# Fitting a nanobody to a Streptosporangiaceae ATP-binding protein

The target is an ATP-binding protein from the Streptosporangiaceae, and the sequence used here may represent a single domain of it.

Target sequence: MEIKIGVQSVHRELVVETDLSAEEIEEELRKALASEKGVFSLTDTKGRRVVVPVDSLGFVEIGEDESRPVGFGGTL

The site combines a helix bearing both hydrophobic and charged side chains, the edge of a β-strand, and the residues leading into that strand. The binder is a nanobody of 122 residues.

Starting binder sequence: QVQLVESGGALVQPGGSLRLSCAASGFGFSTFFDRWYRQAPGKEREWVAGIDEEDGDISYEDSVEGRFTISRDDARNTVYLQMNSLKPEDTAVYYCTKFVRPRGTRLFPFYWGQGTQVTVSS

Modelled complex:
């Protein structure tokens, strides 16, 4: 699943691949928002940690699971 | 589109009370989480209080707990911050923020109000 994270004062969004479900991601966001110095953190599918202070968030977009086409761009 | 408008900021004496309001305009969304922040001149913005709209859990920064109360009116799409026993160190611009959940999306946009000035001075 792909997540896009908008950060205030940063024009580029962060893109994170995760094994978490949409519901699990929402729960992590709620936990971070409930604390004074909360950080929204995720570990991507490659073991890299992404950490964003909730005060710096501009948006979080949780992508749908999608079937990727078999084959791919070799034909175009 | 969502717009947030704060109101209720004023000049008050120490020990006074104020109630701030944060009205959200727009349709086709529900609120996910509300937070209040404040920023005094020359200082970093600091979190004050929050309410989780999913389960109603409320949290406060230690220096305001027992003096400030966050509440909501879902029918009016409005969140309140009741501030009692105000002190000069509470002087700041107060901002409300919302994470919202637009219908039919998994996008959680974060909105800020423009702020309302609270001044506590003799």
């Amino acid at each position: 699943m792909e997540i896009k994270i908008g950060v205030q004062s940063v024009h580029r969004e962060l893109v994170v691949e995760t094994d978490l479900s949409a519901e699990e991601i929402e729960e992590e966001l709620r936990k971070a928002l409930a604390s004074e110095k909360g950080v929204f953190s995720l570990t991507d599918t490659k073991g890299r940690r992404v950490v964003v202070p909730v005060d710096s968030l501009g948006f979080v977009e949780i992508g749908e699971d999608e079937s990727r086409p078999v084959g791919f761009g070799g034909t175009l | 589109q969502v717009q947030l408008v704060e109101s209720g900021g004023a000049l008050v004496q120490p020990g006074g009370s104020l109630r701030l309001s944060c009205a959200a305009s727009g349709f086709g969304f529900s609120t996910f989480f509300d937070r209040w922040y404040r920023q005094a001149p020359g200082k970093e913005r600091e979190w004050v209080a929050g309410i989780d709209e999913e389960d109603g859990d409320i949290s406060y920064e230690d220096s305001v707990e027992g003096r400030f109360t966050i509440s909501r009116d879902d029918a009016r799409n409005t969140v309140y911050l009741q501030m009692n026993s105000l002190k000069p160190e509470d002087t700041a611009v107060y901002y409300c923020t919302k994470f919202v959940r637009p219908r039919g999306t998994r996008l959680f946009p974060f909105y800020w109000g423009q702020g309302t000035q609270v001044t506590v001075s003799s």

Numbering is sequential along each chain and follows no antibody scheme. All structures and binding outcomes here are computed, and none is measured.

At the start, the binder's CDR1 lies against the target helix around L29 and L33, while CDR2 meets target R30. CDR3 runs along the strand, pairing with the backbone of target G58, V60 and I62. Each design is made from the best one so far, called the incumbent, and compared with it.

## The helix face and the strand edge

Design 1 is F32H. Taken alone, this mutation is predicted to make binding far looser than the incumbent's. Binder F32, in CDR1, rests against E26, L29, R30 and L33 of the target helix, whereas the histidine variant cannot be placed on the target with confidence. Histidine keeps a flat ring but is smaller and more polar, which probably suits the leucines poorly. F32 stays.

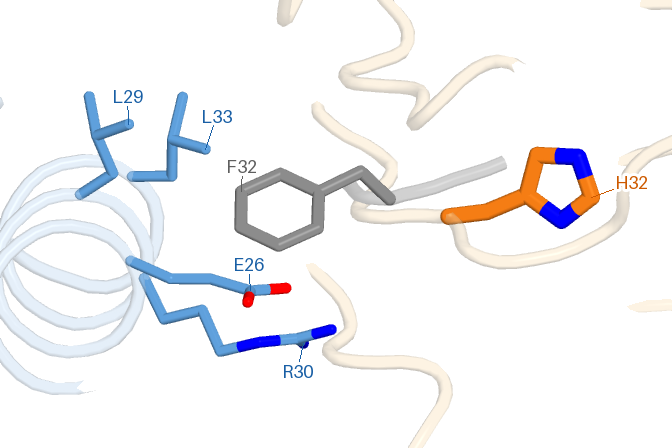
Binder mutation F32H is shown with the old side chain in gray, the new one in orange, and target E26, L29, R30 and L33 in blue. In every panel, a dashed line is a polar contact in that particular model; the text counts only contacts that most of the models share.

Design 2, F33G/R106E, is predicted to be a far poorer binder than the incumbent and is dropped. Binder F33 covers target L33 and A34, while R106 in CDR3 lies against target I62 and pairs with its backbone. No reliable complex emerges for the variant. Glycine removes a hydrophobic ring and glutamate reverses a charge, and either could be responsible.

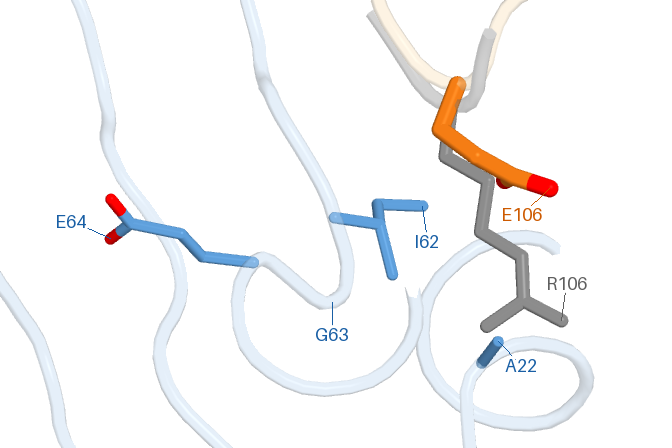
Binder mutation R106E is shown with target A22, I62, G63 and E64.

Design 3, containing F33Y/R106N, is modelled to bind about as tightly as the incumbent. Tyrosine covers target L33 and A34 as phenylalanine does. Asparagine keeps the contacts with target I62 and adds a hydrogen bond to its backbone, and binder E54 gains a salt bridge to target R30. Position 106 apparently needs no positive charge, plausibly because it pairs through its main chain. With no net gain, neither mutation is carried forward.

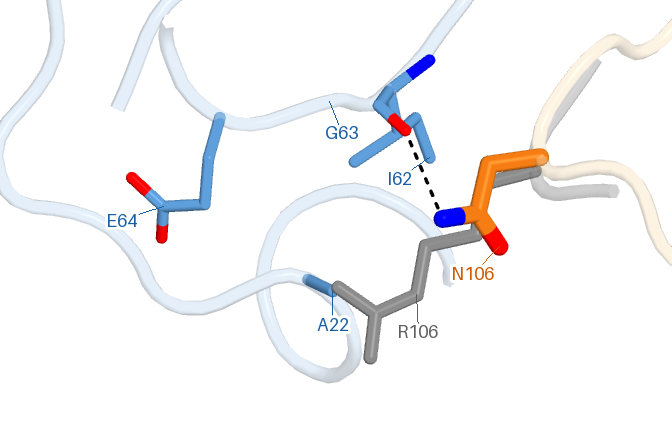
Binder mutation R106N appears beside target A22, I62, G63 and E64.

In design 4, F33D/E54D greatly weakens predicted binding, and the pair is discarded. Aspartate puts a charge where binder F33 meets the nonpolar target residues L33 and A34, while E54D shortens a CDR2 side chain that touches target R30. The cost of burying a carboxylate is a reasonable explanation, but the modelled complex is too uncertain to confirm it.

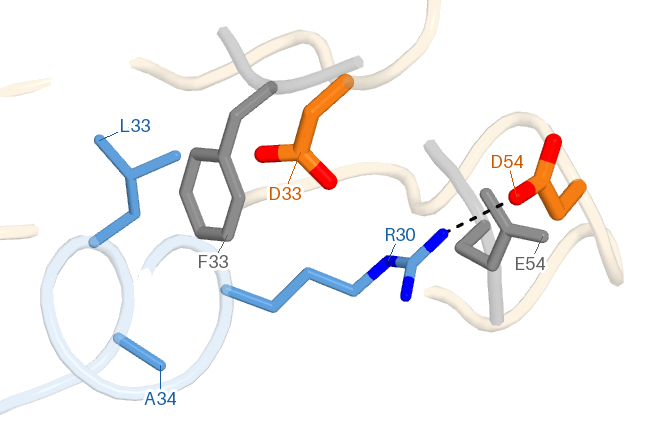
Binder mutations F33D/E54D are shown with target R30, L33 and A34.

Design 5, D52L/R106D, is expected to lower affinity sharply and is not kept. Leucine cannot form the salt bridge that binder D52 makes with target R30, and aspartate reverses the charge beside target I62. The new contacts cannot be assigned reliably. Both designs with an acid at binder position 106 fare badly, although each carries another mutation that could account for the loss.

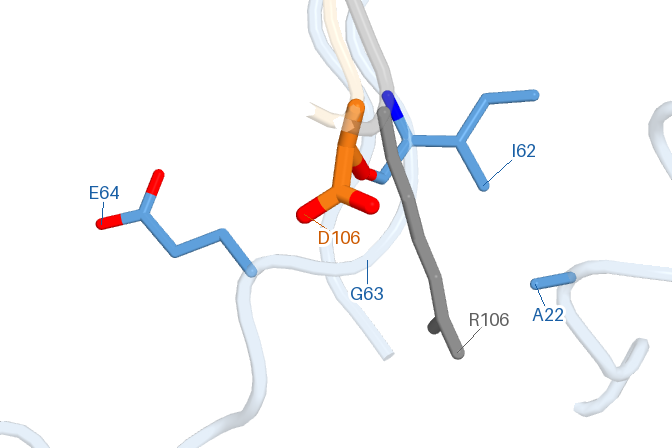
Binder mutation R106D is drawn with target A22, I62, G63 and E64.

## The helix and its charged rim

Design 6 is F33M, which on its own is predicted to bind less tightly than the incumbent. Methionine still reaches target L33 but loses A34. Elsewhere, binder R35 loses its salt bridge to target D55, while binder E54 gains one to target R30. A flexible chain seems to cover this end of the helix less well than the phenyl ring, and F33 stays.

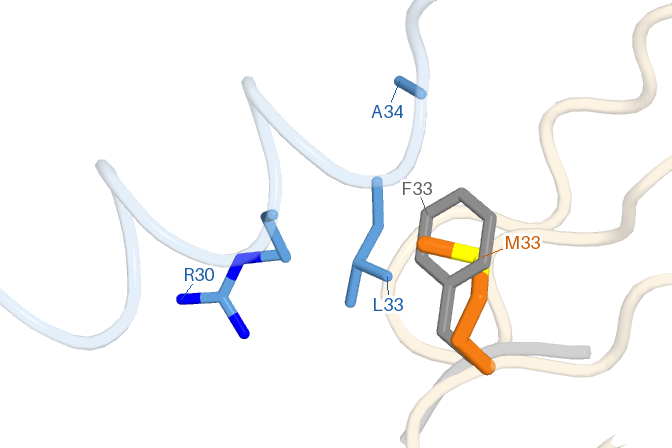
Binder mutation F33M is shown with target R30, L33 and A34.

Design 7, D52E/R101I/L107V, is predicted to be a much poorer binder and is set aside. D52E lengthens the acid that pairs with target R30, R101I removes the charge that pairs with target E26, and L107V shortens the side chain lying over target F59 and E61. The variant has no dependable binding geometry, and these effects cannot be separated.

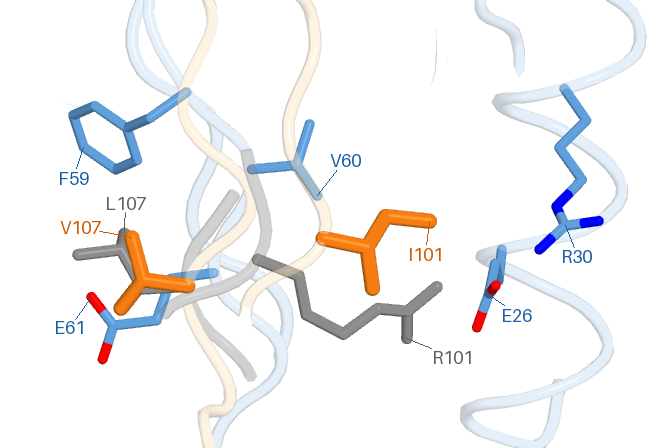
Binder mutations L107V/R101I appear with target E26, R30, F59, V60 and E61.

Design 8, containing F32R/R106K/F110Y, is computed to bind far more loosely, and its position on the target is uncertain. Lysine preserves the charge beside target I62, and tyrosine adds a hydroxyl to the ring that meets target L57 and G58. Arginine brings a positive charge to the position facing target L29, L33 and the already positive R30. Given design 1, F32R is the likeliest cause, though it is not isolated. The incumbent stands.

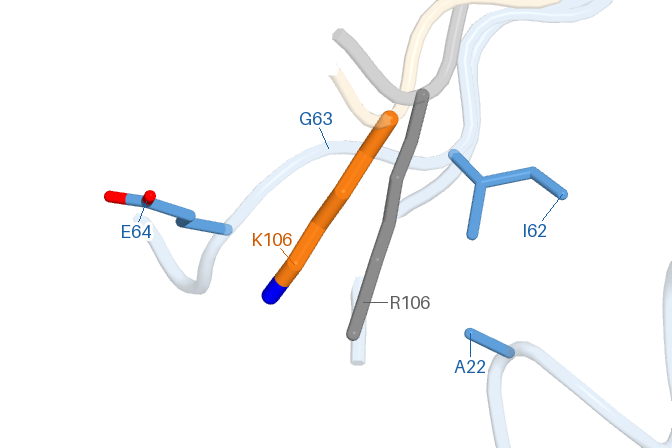
Binder mutation R106K is shown with target A22, I62, G63 and E64.

In design 9, F33V/D55Y/S59Y weakens predicted binding and is not adopted. Valine, like methionine, touches target L33 but misses A34. In CDR2, binder Y55 rests against target R30 where the aspartate forms a salt bridge, and binder Y59 rests against target A34 where the serine hydrogen-bonds to the backbone. The added packing apparently does not repay the lost interactions.

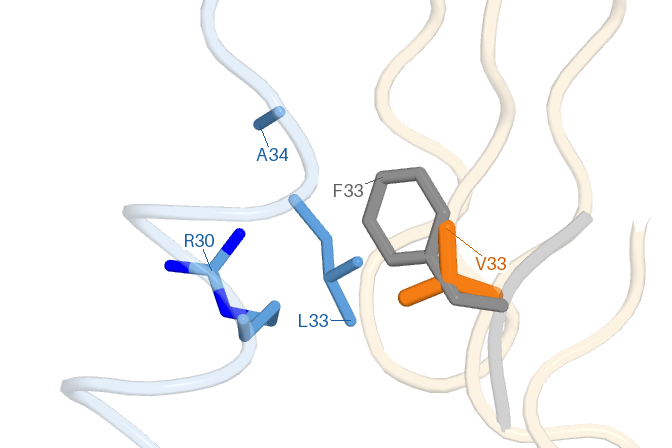
Binder mutation F33V is drawn with target R30, L33 and A34.

Design 10, F32G/F99Q, is expected to lower affinity greatly and is rejected. Both binder phenylalanines contact target L33, with F32 extending along the helix and F99, in CDR3, reaching target L57. The variant yields no trustworthy complex. Deleting one ring and replacing the other with a polar amide probably strips much of the hydrophobic centre from the interface.

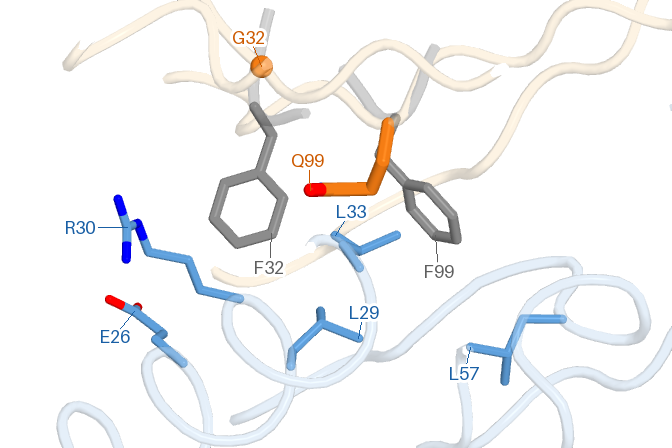
Binder mutations F32G/F99Q are shown with target E26, L29, R30, L33 and L57.

## The start of the strand

Design 11, the F32I/D52L/F110L variant, is predicted to bind less tightly than the incumbent and is not kept. It places a branched aliphatic chain against the target helix, removes a salt-bridge partner of target R30, and reduces the side chain over target L57 and G58. All the replacements are hydrophobic, so that property alone seems insufficient. The model is too uncertain to locate the loss.

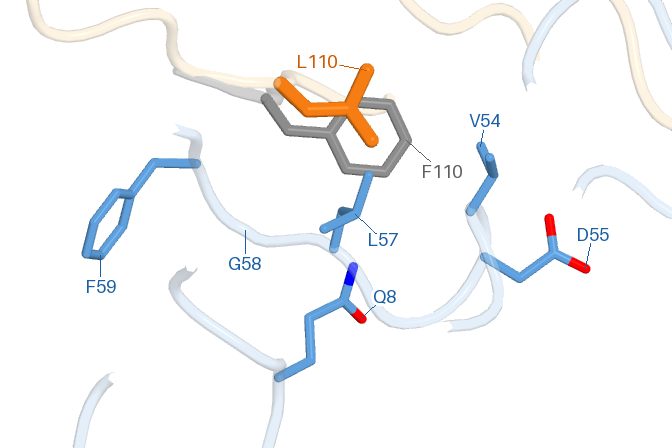
Binder mutation F110L appears with target Q8, V54, D55, L57, G58 and F59.

Design 12, P109E/F110L, is predicted to be a better binder and becomes the incumbent. Binder L110 no longer lies over target G58, but keeps the backbone hydrogen bond to it and the contact with target L57. Binder E109, like the proline, only grazes target G58 and F59.

The surroundings also shift. Binder F108 reaches target L29, binder W112 meets target D55, and binder E54 trades packing against target R30 for a salt bridge. Binder R35 and Y37 lose their polar bonds to target D55. CDR3 may be settling differently, but neither mutation can take sole credit. The result does suggest that the loss in design 11 owes more to F32I or D52L than to F110L.

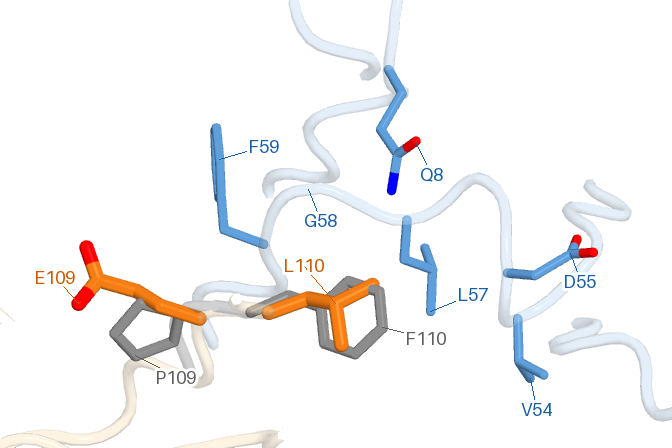
Binder mutations P109E/F110L are shown with target Q8, V54, D55, L57, G58 and F59.

## The leucine patch and the CDR3 loop

Design 13, containing F32V/F33G/D57S, is modelled to bind more loosely than the new incumbent and is dropped. Binder F32 sits against target L29, R30 and L33, whereas valine only brushes R30 and L33. Glycine gives up the hold on target L33 and A34, and binder position 57 makes no lasting contact in either form. Binder F99 gains target L29, but binder D52 loses packing against target R30 and binder S59 loses its hydrogen bond to target A34. Reduced coverage of the helix is the simplest reading.

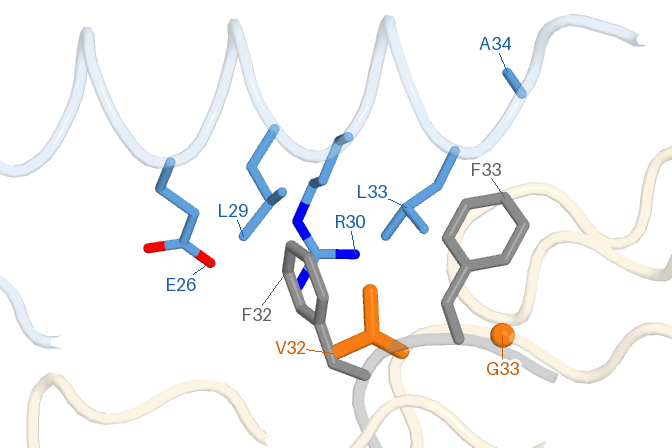
Binder mutations F32V/F33G are drawn with target E26, L29, R30, L33 and A34.

In design 14, F33D/F99H greatly weakens predicted binding, leaving no credible arrangement of the complex. The original rings cover target L33, A34 and L57, none of which has a side chain able to satisfy a charged or polar partner. As in design 4, a mismatch in polarity is likely, though the share due to F33D is unknown. The incumbent remains.

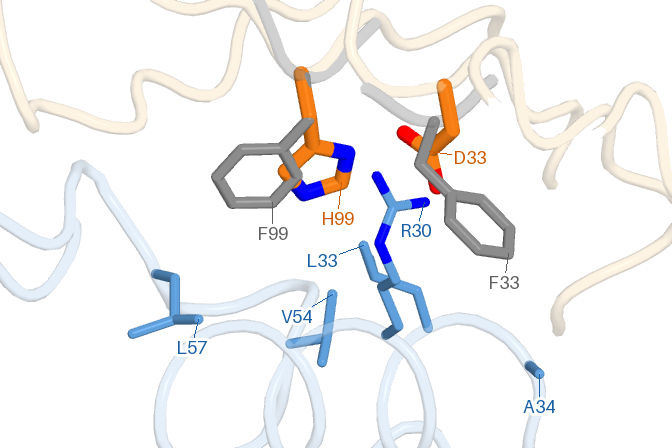
Binder mutations F33D/F99H appear with target R30, L33, A34, V54 and L57.

Design 15, F33Y/F99M/R106Y, is expected to raise affinity, and all three mutations are carried forward. Binder Y33 retains target L33 and A34. Binder M99 contacts target L29, where the phenylalanine contacts L33 and L57. Binder Y106 keeps the packing and backbone pairing with target I62 but lacks the arginine's hydrogen bond to the backbone of target G63.

Unlike the glutamine and histidine tried at position 99, methionine is nonpolar, and its flexibility may help it fit among the leucines. F33Y also occurs in the neutral design 3, which hints that the gain lies at 99 or 106 without establishing it.

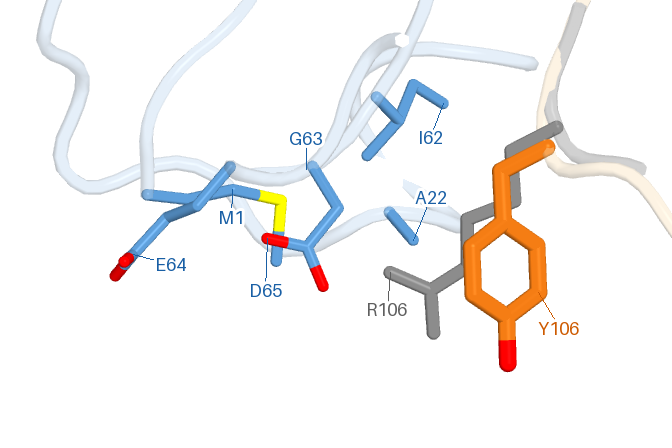
Binder mutation R106Y is shown with target M1, A22, I62, G63, E64 and D65.

Design 16 is P102Y. Taken alone, it is predicted to tighten binding, and the variant becomes the incumbent. Neither proline nor tyrosine at this CDR3 position touches the target consistently, so the contacts do not explain the gain. Removing proline's backbone constraint might let the loop adopt a more favorable shape.

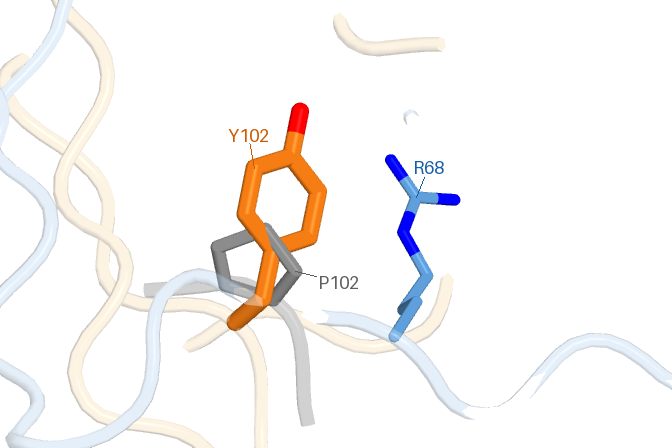
Binder mutation P102Y is drawn with target R68.

Design 17, Y33W/F108Y/L110I, is predicted to be a poorer binder than the incumbent and is not adopted. Tryptophan adds target R30 to the contacts with L33 and A34. Binder Y108 adds a hydrogen bond to target E26 and packing against target V60, while binder I110 exchanges contact with target D55 for packing against G58.

Around target D55, binder Y37 regains its hydrogen bond, but the salt bridge from binder R45 and the contact from binder W112 disappear. Binder D52 also loses packing against target R30. Larger or differently branched side chains may disturb their neighbours, so new local contacts need not improve the whole interface.

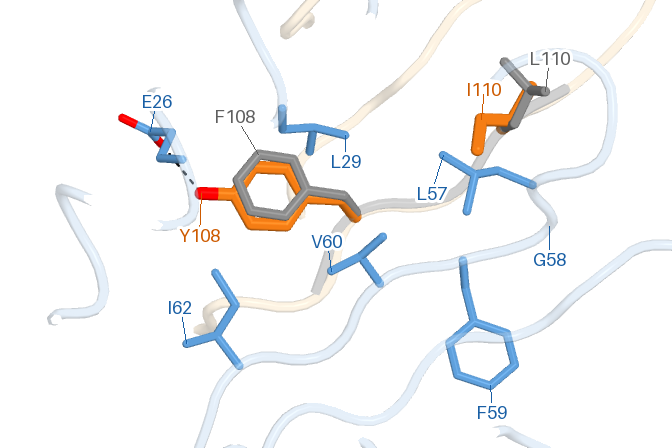
Binder mutations F108Y/L110I appear with target E26, L29, L57, G58, F59, V60 and I62.

## The interface as a whole

The best design overall is design 16, which carries F33Y/F99M/P102Y/R106Y/P109E/F110L. It is predicted to bind far better than the starting nanobody, and its interface is modelled with confidence.

Final binder sequence: QVQLVESGGALVQPGGSLRLSCAASGFGFSTFYDRWYRQAPGKEREWVAGIDEEDGDISYEDSVEGRFTISRDDARNTVYLQMNSLKPEDTAVYYCTKMVRYRGTYLFELYWGQGTQVTVSS

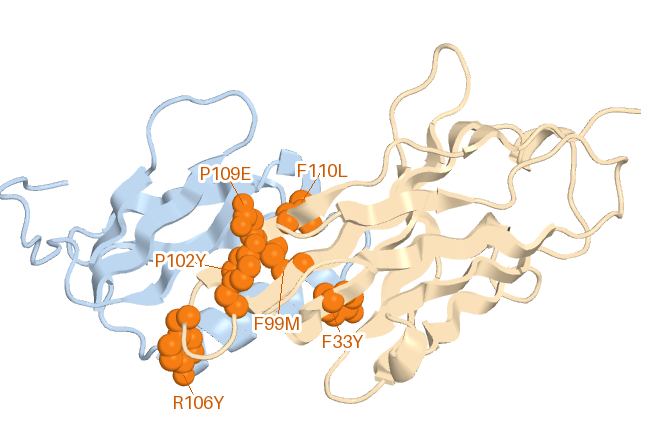
The whole final complex is shown with the target in pale blue, the binder in pale orange, and the side chains that differ from the start as orange spheres.

The predictions favor a binder that covers target L29, L33, A34 and L57 with well-fitted hydrophobic side chains. This means phenylalanine at binder position 32, phenylalanine or tyrosine at 33, and a nonpolar residue at 99, where methionine reaches both target L29 and L57 in the final complex. Around this patch, the favored design has complementary charges: binder D52 and E54 against target R30, binder R101 against target E26, and binder R45 against target D55.

Along the strand, the predictions favor keeping the backbone pairing of binder positions 106, 108 and 110 with target I62, V60 and G58. The best combination places tyrosine at 106, against target A22 and I62, with leucine at 107, phenylalanine at 108 and leucine at 110. Binder E109 is supported only together with L110, and tyrosine is preferred to proline at 102 despite having no steady contact.

The changes to avoid, on these predictions, are smaller or charged side chains at binder positions 32 and 33, polar ones at 99, acids at 106, and removal of the charges facing target E26 and R30. Among the losses, only F32H and F33M are tested singly, so the other warnings rest on combinations and are less certain.